Side-chain replacements in a minibinder against a Bernardetia STAS/SEC14 protein

The target was a STAS/SEC14 domain-containing protein from Bernardetia, or possibly one domain of it.

Target sequence: MIHSFKTIHREEYASKKQIFDDAHTIYKNGLEKQTVQIPTENTVFFEVPFATISYIPKDSTNEEAVRKGILALEWRGDITDEQYKEVMNKLLELSYLYDTSGLLVDAMELGYVSMFARAWLMLDWMPRMQQQEIESAKLAILRTDAPMHKVGIDYVVSYLQQVLPYDCRFYVNKENAINWIFRK

Starting binder sequence: SDASFILDVFLASLIRSGASDDEARRRLEAEIAESPEFTDEQKAEAREVLEQLLEWRRERDAR

The two are predicted to dock like this:
């Protein structure tokens, strides 16, 4: 039984026409990135009063219409635990469907989030994100005041590098974050 | 704040380390007991959240 989609051979098998008895494989084949239409313009995928998830396509002047874009999450206001899980689980689903250069989390207008929801993110959500075997991905987090002092930032970054397959950075400027995610 | 991020990461690391419930409680108290970086409210929240995370871990492991 194929338990998880890891390494190259499962993705290669996903392009085959044979039907697997494994419900996970059939479900993932139906959700493979090649089966979804990649937006060519900024597109809102999911929106509620407290959050928006959108897609920012890479500006490609030639060659390929299909380039890895950015999934962007914008938070607004105080967030309940249930709302937090709903939005982050939706982002996880979209990151599975759309191959991206990275994620942009805009927390400039984010209010209260419980310590439990934040810990849940690190303990449940991040491992599930890691299981997607994303290559060369970046995570930019926008905040009004990125942690200015290296001690706190270094500690958080060190932990995130143990649990996520992302190169993670903090920004106060959205355009700089987008430019970093798109750079090779 | 920076202190809040540190507690988030510390709580997550306790659970991922596989520490027993009692060991996790002792290590949290050692981290926060006399620390001036954390308010009494933050310490109380961290203790409450640890208990919720330990329950979550037990439910996950029992599935």
């Amino acid at each position: 039984m194929i338990h998880s989609f890891k390494t190259i051979h499962r993705e290669e098998y996903a392009s085959k026409k044979q039907i697997f008895d494994d419900a996970h494989t059939i479900y993932k084949n139906g959700l493979e990135k090649q089966t979804v239409q990649i937006p060519t313009e900024n597109t809102v995928f999911f929106e509620v009063p407290f959050a928006t998830i959108s897609y920012i396509p890479k500006d490609s002047t030639n060659e390929e219409a299909v380039r890895k874009g950015i999934l962007a999450l914008e938070w607004r206001g105080d967030i309940t635990d249930e709302q937090y899980k709903e939005v982050m689980n939706k982002l996880l689903e979209l990151s599975y469907l759309y191959d991206t250069s990275g994620l942009l989390v805009d927390a400039m207008e984010l209010g209260y989030v419980s310590m439990f929801a934040r810990a849940w993110l690190m303990l449940d959500w991040m491992p599930r994100m890691q299981q997607q075997e994303i290559e060369s991905a970046k995570l930019a987090i926008l905040r009004t005041d990125a942690p200015m002092h290296k001690v706190g930032i270094d500690y958080v970054v060190s932990y995130l590098q143990q649990v996520l397959p992302y190169d993670c950075r903090f920004y106060v400027n959205k355009e700089n974050a987008i430019n970093w995610i798109f750079r090779k | 704040s920076d202190a809040s991020f540190i507690l988030d990461v510390f709580l997550a690391s306790l659970i991922r380390s596989g520490a027993s419930d009692d060991e996790a409680r002792r290590r949290l108290e050692a981290e926060i007991a006399e620390s001036p970086e954390f308010t009494d409210e933050q310490k109380a929240e961290a203790r409450e959240v640890l208990e919720q995370l330990l329950e979550w871990r037990r439910e996950r492991d029992a599935r």

Every structure and binding outcome described here was predicted by computation rather than measured.

1. When D8E was introduced into the starting design, the initial reference, predicted binding weakened. In the binder's helix 1, D8 had formed a salt bridge with target R118 and packed against R118 and M122. Glutamate kept the charge, but the variant could not be placed reliably on the target, perhaps because the longer side chain fitted poorly.

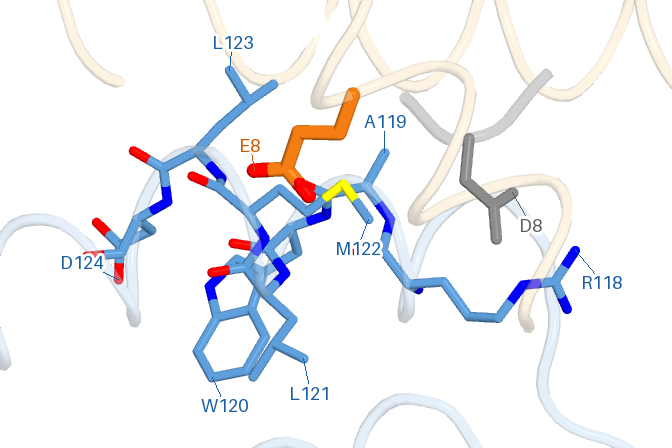
D8E overlaid on the earlier pose near target R118 and M122, with the old side chain gray, the new one orange and target residues blue. These views use one predicted model apiece and draw its polar contacts as dashes; the text goes by what most predictions agree on, which may be fewer bonds.

2. With A12M, the binder likely ranked below the reference. The small A12 of helix 1 had rested against target M122 and L123. No dependable binding arrangement emerged with methionine, whose long, flexible chain may have been hard to accommodate there.

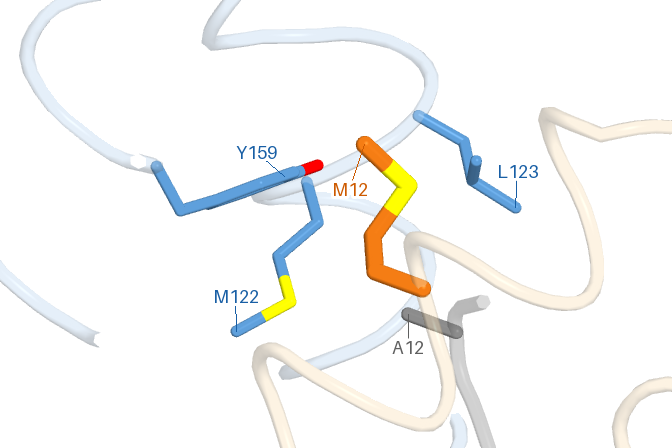
A12M beside target M122, L123 and Y159.

3. Predicted binding of the V49M variant was essentially unchanged. In helix 3, valine had contacted target M115 and F116, whereas methionine reached M115, R118 and A119. Binder E48 gained contact with target M115, but binder L11, A12 and L53 lost target M115, L123 and F116, respectively. The gains and losses apparently balanced, and valine was retained.

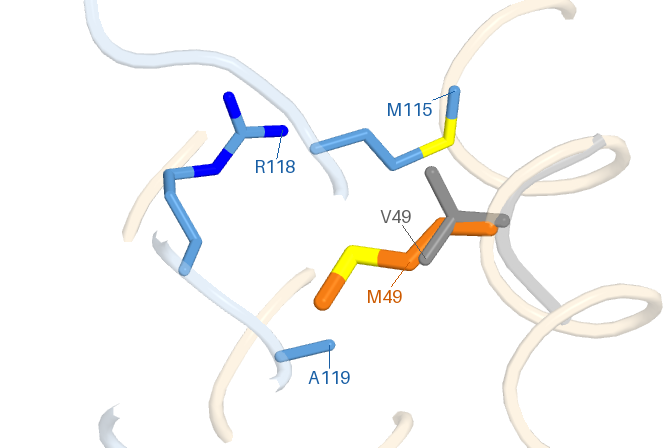
V49M near target M115, R118 and A119, with the old binder overlaid on the new pose.

4. L7Q appeared detrimental to computed binding. L7, in helix 1, had lain against target M115, and the variant's placement was uncertain. A polar amide was probably a poor substitute for leucine beside a nonpolar methionine.

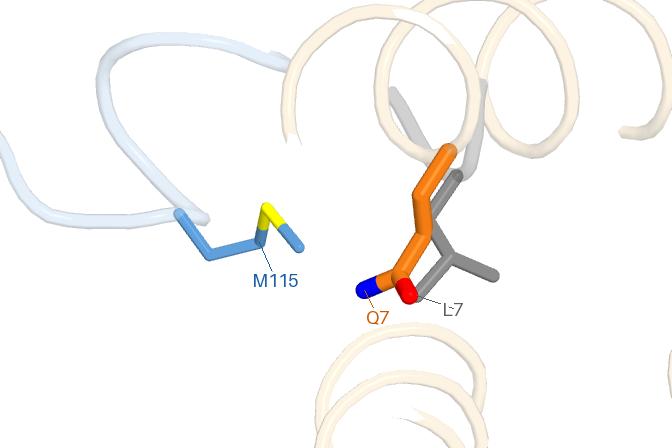
L7Q next to target M115.

5. After L53V, predicted binding remained comparable. L53 of helix 3 had touched target F116, A119 and L123, of which the shorter valine kept only L123. Binder F5 also lost contact with target V156. A smaller hydrophobic residue thus seemed tolerable, but it brought no advantage and was not adopted.

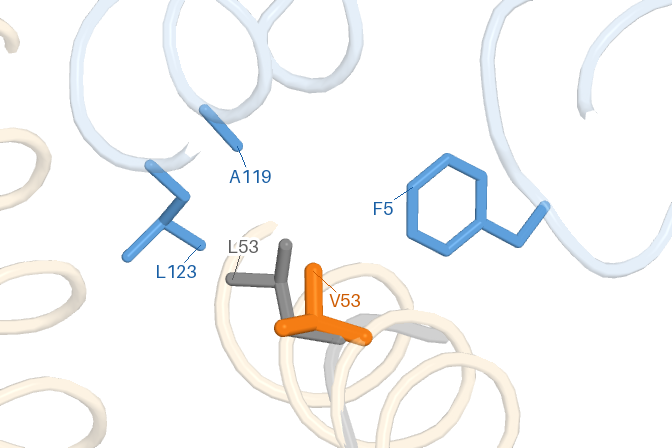
L53V near target A119 and L123, with the old binder overlaid on the new pose.

6. Introducing F10N weakened predicted binding and left no trustworthy model of the complex. F10, in helix 1, had only grazed target Y155, so its interface contact hardly explained the result. The aromatic ring may instead have supported the binder's own fold.

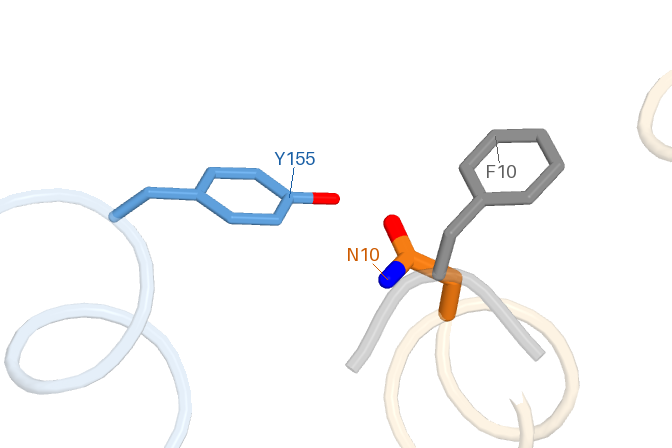
F10N overlaid on the earlier pose near target Y155.

7. With L53Q, the binder was predicted to rank below the reference. Leucine's contacts with target F116, A119 and L123 gave way to an uncertain pose. Since valine had been tolerated, this nonpolar patch probably objected more to polarity than to a loss of bulk.

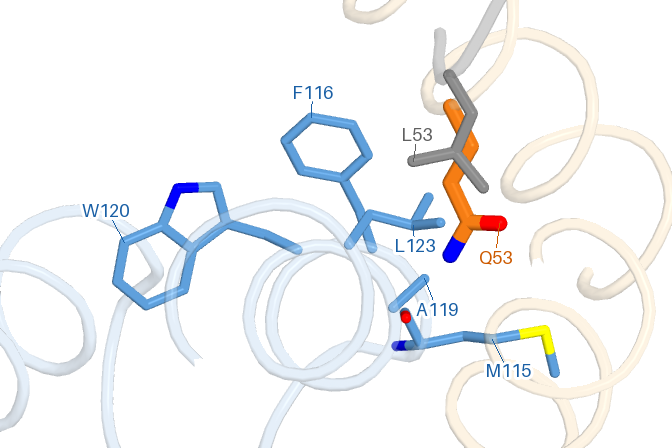
L53Q overlaid on the earlier pose beside target F116, A119 and L123.

8. The variant combining I6H and L53F was impaired in computed binding and had no reliable pose. I6, in helix 1, had packed against target Y155, and L53 against target F116, A119 and L123. Histidine added polarity and phenylalanine added bulk, but the round could not show which replacement was responsible.

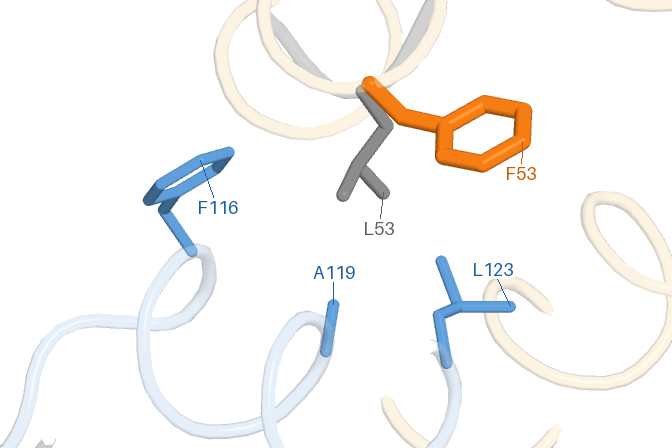
L53F overlaid on the earlier pose beside target F116, A119 and L123.

9. R16I appeared harmful to predicted binding. The long R16 side chain of helix 1 had extended along target L123, Y159 and V163, while the variant could not be positioned with confidence. Isoleucine, although hydrophobic, may have lacked the necessary reach, and it also removed a charge.

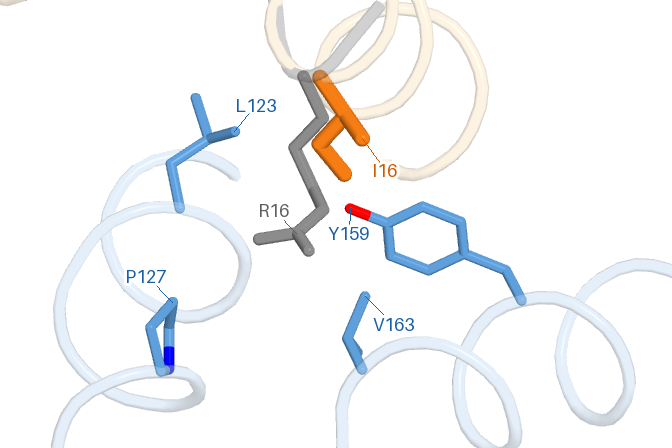
R16I overlaid on the earlier pose near target L123, Y159 and V163.

10. After F5A and S13N, both in helix 1, predicted binding improved, and this variant became the reference. The pose shifted: F5 had touched target V156, but A5 lay against target V151 and Y155. N13, like serine before it, only brushed target Y159. Binder D2 and D8 gained contact with target V151 and M115, respectively, while binder V9 lost target Y155. Removing the ring may have let the helix settle differently, although neither replacement was tested alone.

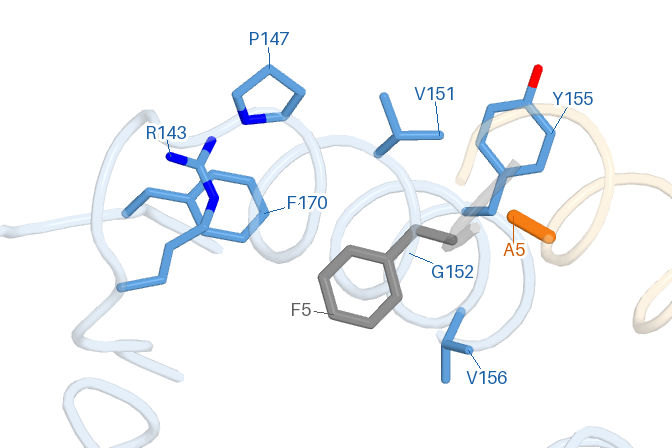
F5A among target V151, Y155 and V156.

11. When E41D was introduced, predicted binding was left essentially unchanged. Neither acidic residue made lasting contact with the target from this helix 3 position. Binder A5 lost its contact with target V151, at little apparent cost, and the reference kept E41.

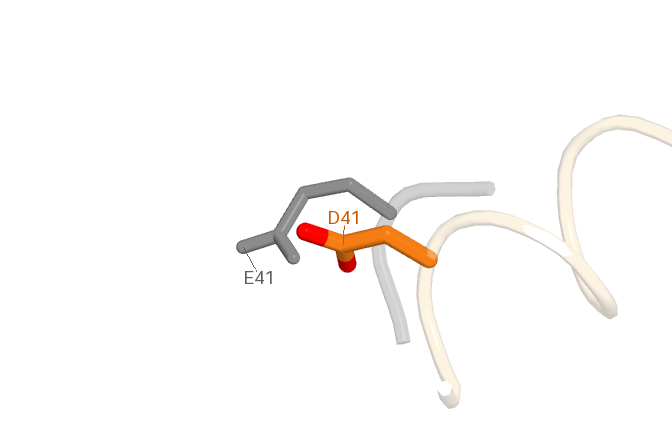
E41D, with no target residue close enough to be drawn.

12. With A12I, the binder likely ranked above the reference, which it replaced. Isoleucine kept alanine's contacts with target M122 and L123 and added A119. As the pose shifted, binder W56 formed a hydrogen bond with target D124, and binder V9 and R16 picked up target Y155 and L123. Binder A5, I6 and D8 lost packing against target V151, Y155 and R118, respectively. A compact, branched side chain may have filled this hydrophobic site better than methionine, although round 2 had used a different reference.

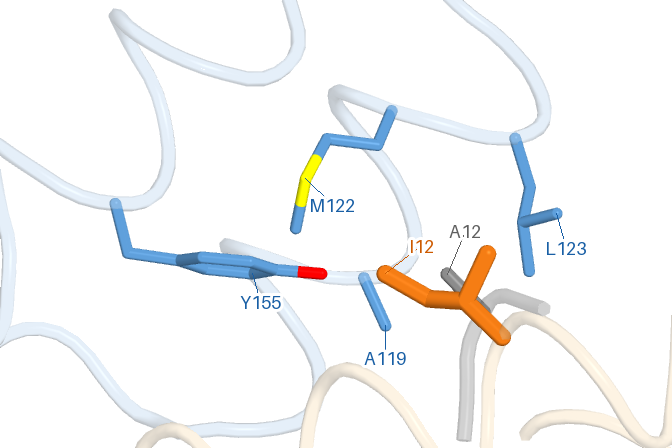
A12I against target A119, M122 and L123.

13. In predicted binding, the E48R variant was improved, and it was carried forward. Neither glutamate nor arginine contacted the target steadily from this helix 3 position, so the charge reversal presumably acted indirectly. The pose moved again, giving binder D8 a hydrogen bond to target Y155. Binder S4 lost its hydrogen bond to target R118, and binder L7 and V9 lost contact with target M115 and Y155.

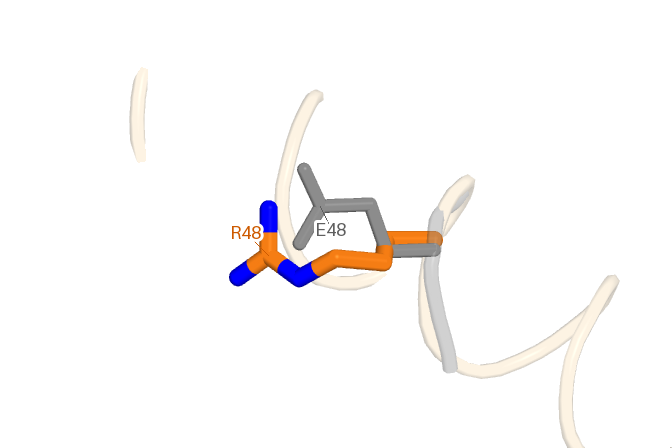
E48R, with no target residue within drawing range.

14. E31Y appeared highly beneficial to predicted binding and gave a new reference. Position 31, in helix 2, had no persistent target contact before or after, and the only interface change was the loss of the salt bridge between binder D8 and target R118. The contacts did not explain so large a gain. Tyrosine may have stabilized the binder's own helical packing.

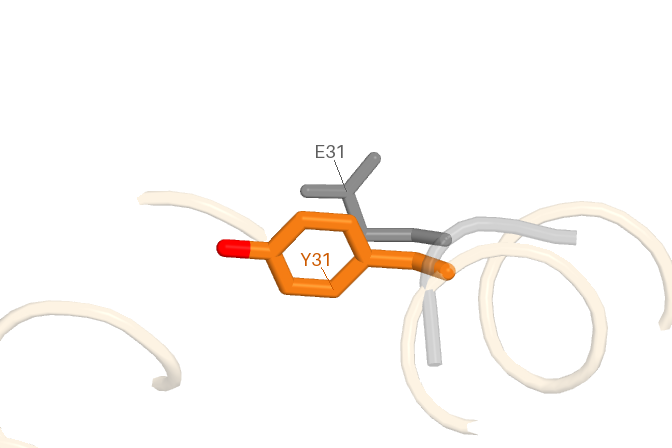
E31Y, with no target residue near enough to appear.

15. After D8P, predicted binding deteriorated, so aspartate stayed. Proline preserved the packing against target M115 and Y155 but lost the hydrogen bond to Y155. That loss may have contributed, as may proline's tendency to distort a helix.

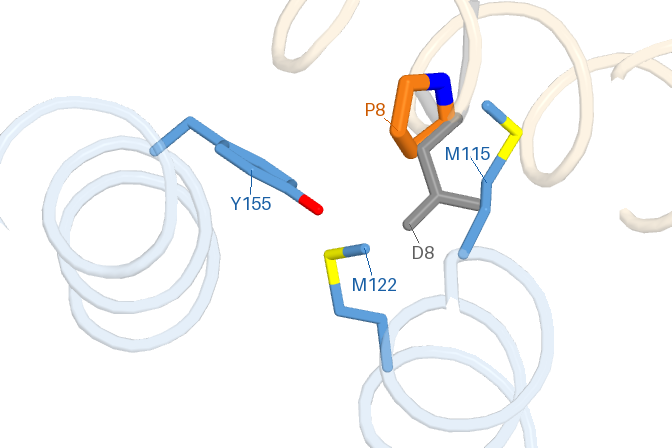
D8P near target M115, M122 and Y155, with the old binder overlaid on the new pose.

16. When S4Q was introduced, predicted binding weakened greatly, and the reference was retained. In helix 1, serine had only skimmed target M115 and R118; glutamine did the same and also brushed V151. Binder D8 regained its salt bridge with target R118, and binder L11 gained contact with target M115. These additions left the large decline unexplained.

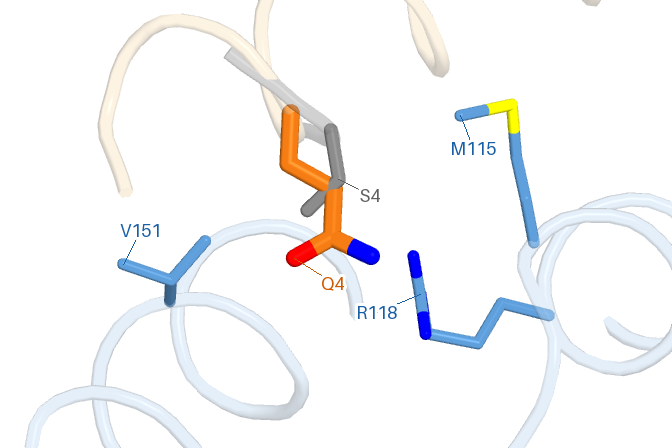
S4Q near target M115, R118 and V151.

The best design was that of round 14, carrying F5A, A12I, S13N, E31Y and E48R. It was predicted to bind far better than the starting design, and its interface was modelled with confidence.

Final binder sequence: SDASAILDVFLINLIRSGASDDEARRRLEAYIAESPEFTDEQKAEARRVLEQLLEWRRERDAR

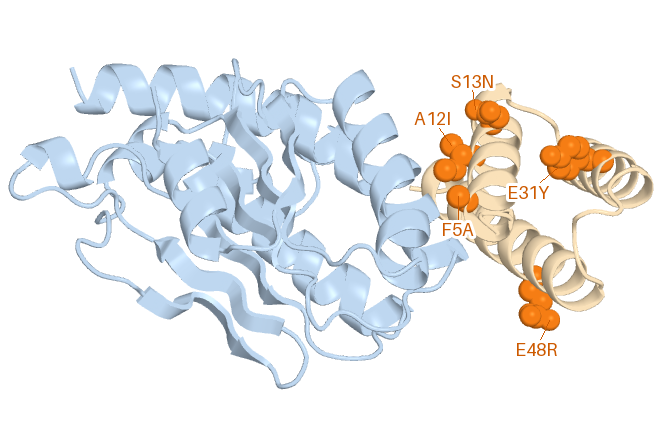
The whole final complex, with the target pale blue, the binder pale orange and side chains differing from the start as orange spheres.

Overall, the predictions favored hydrophobic coverage of the target's helical surface at M115, F116, A119, M122 and L123. Binder L7, E45 and V49 met M115; binder V49, Q52 and L53 met F116; and binder I12, I15, R16 and W56 surrounded L123. Position 12 did best with a compact, branched side chain, positions 7 and 53 suited aliphatic residues, and position 16 preferred the long arginine to isoleucine. Position 49 accepted valine or methionine.

Beside this patch, binder D2 touched target V151, and binder A5, D8 and V9 packed against target Y155. Hydrogen bonds joined binder D8, Q52 and W56 to target Y155, D81 and D124, respectively, whereas the salt bridge to target R118 seemed dispensable. The predictions also favored binder Y31 and R48 away from the interface, and A5 with N13 as a pair. They argued against glutamine at binder positions 4, 7 and 53, glutamate or proline at 8, asparagine at 10, methionine at 12, and H6 combined with F53.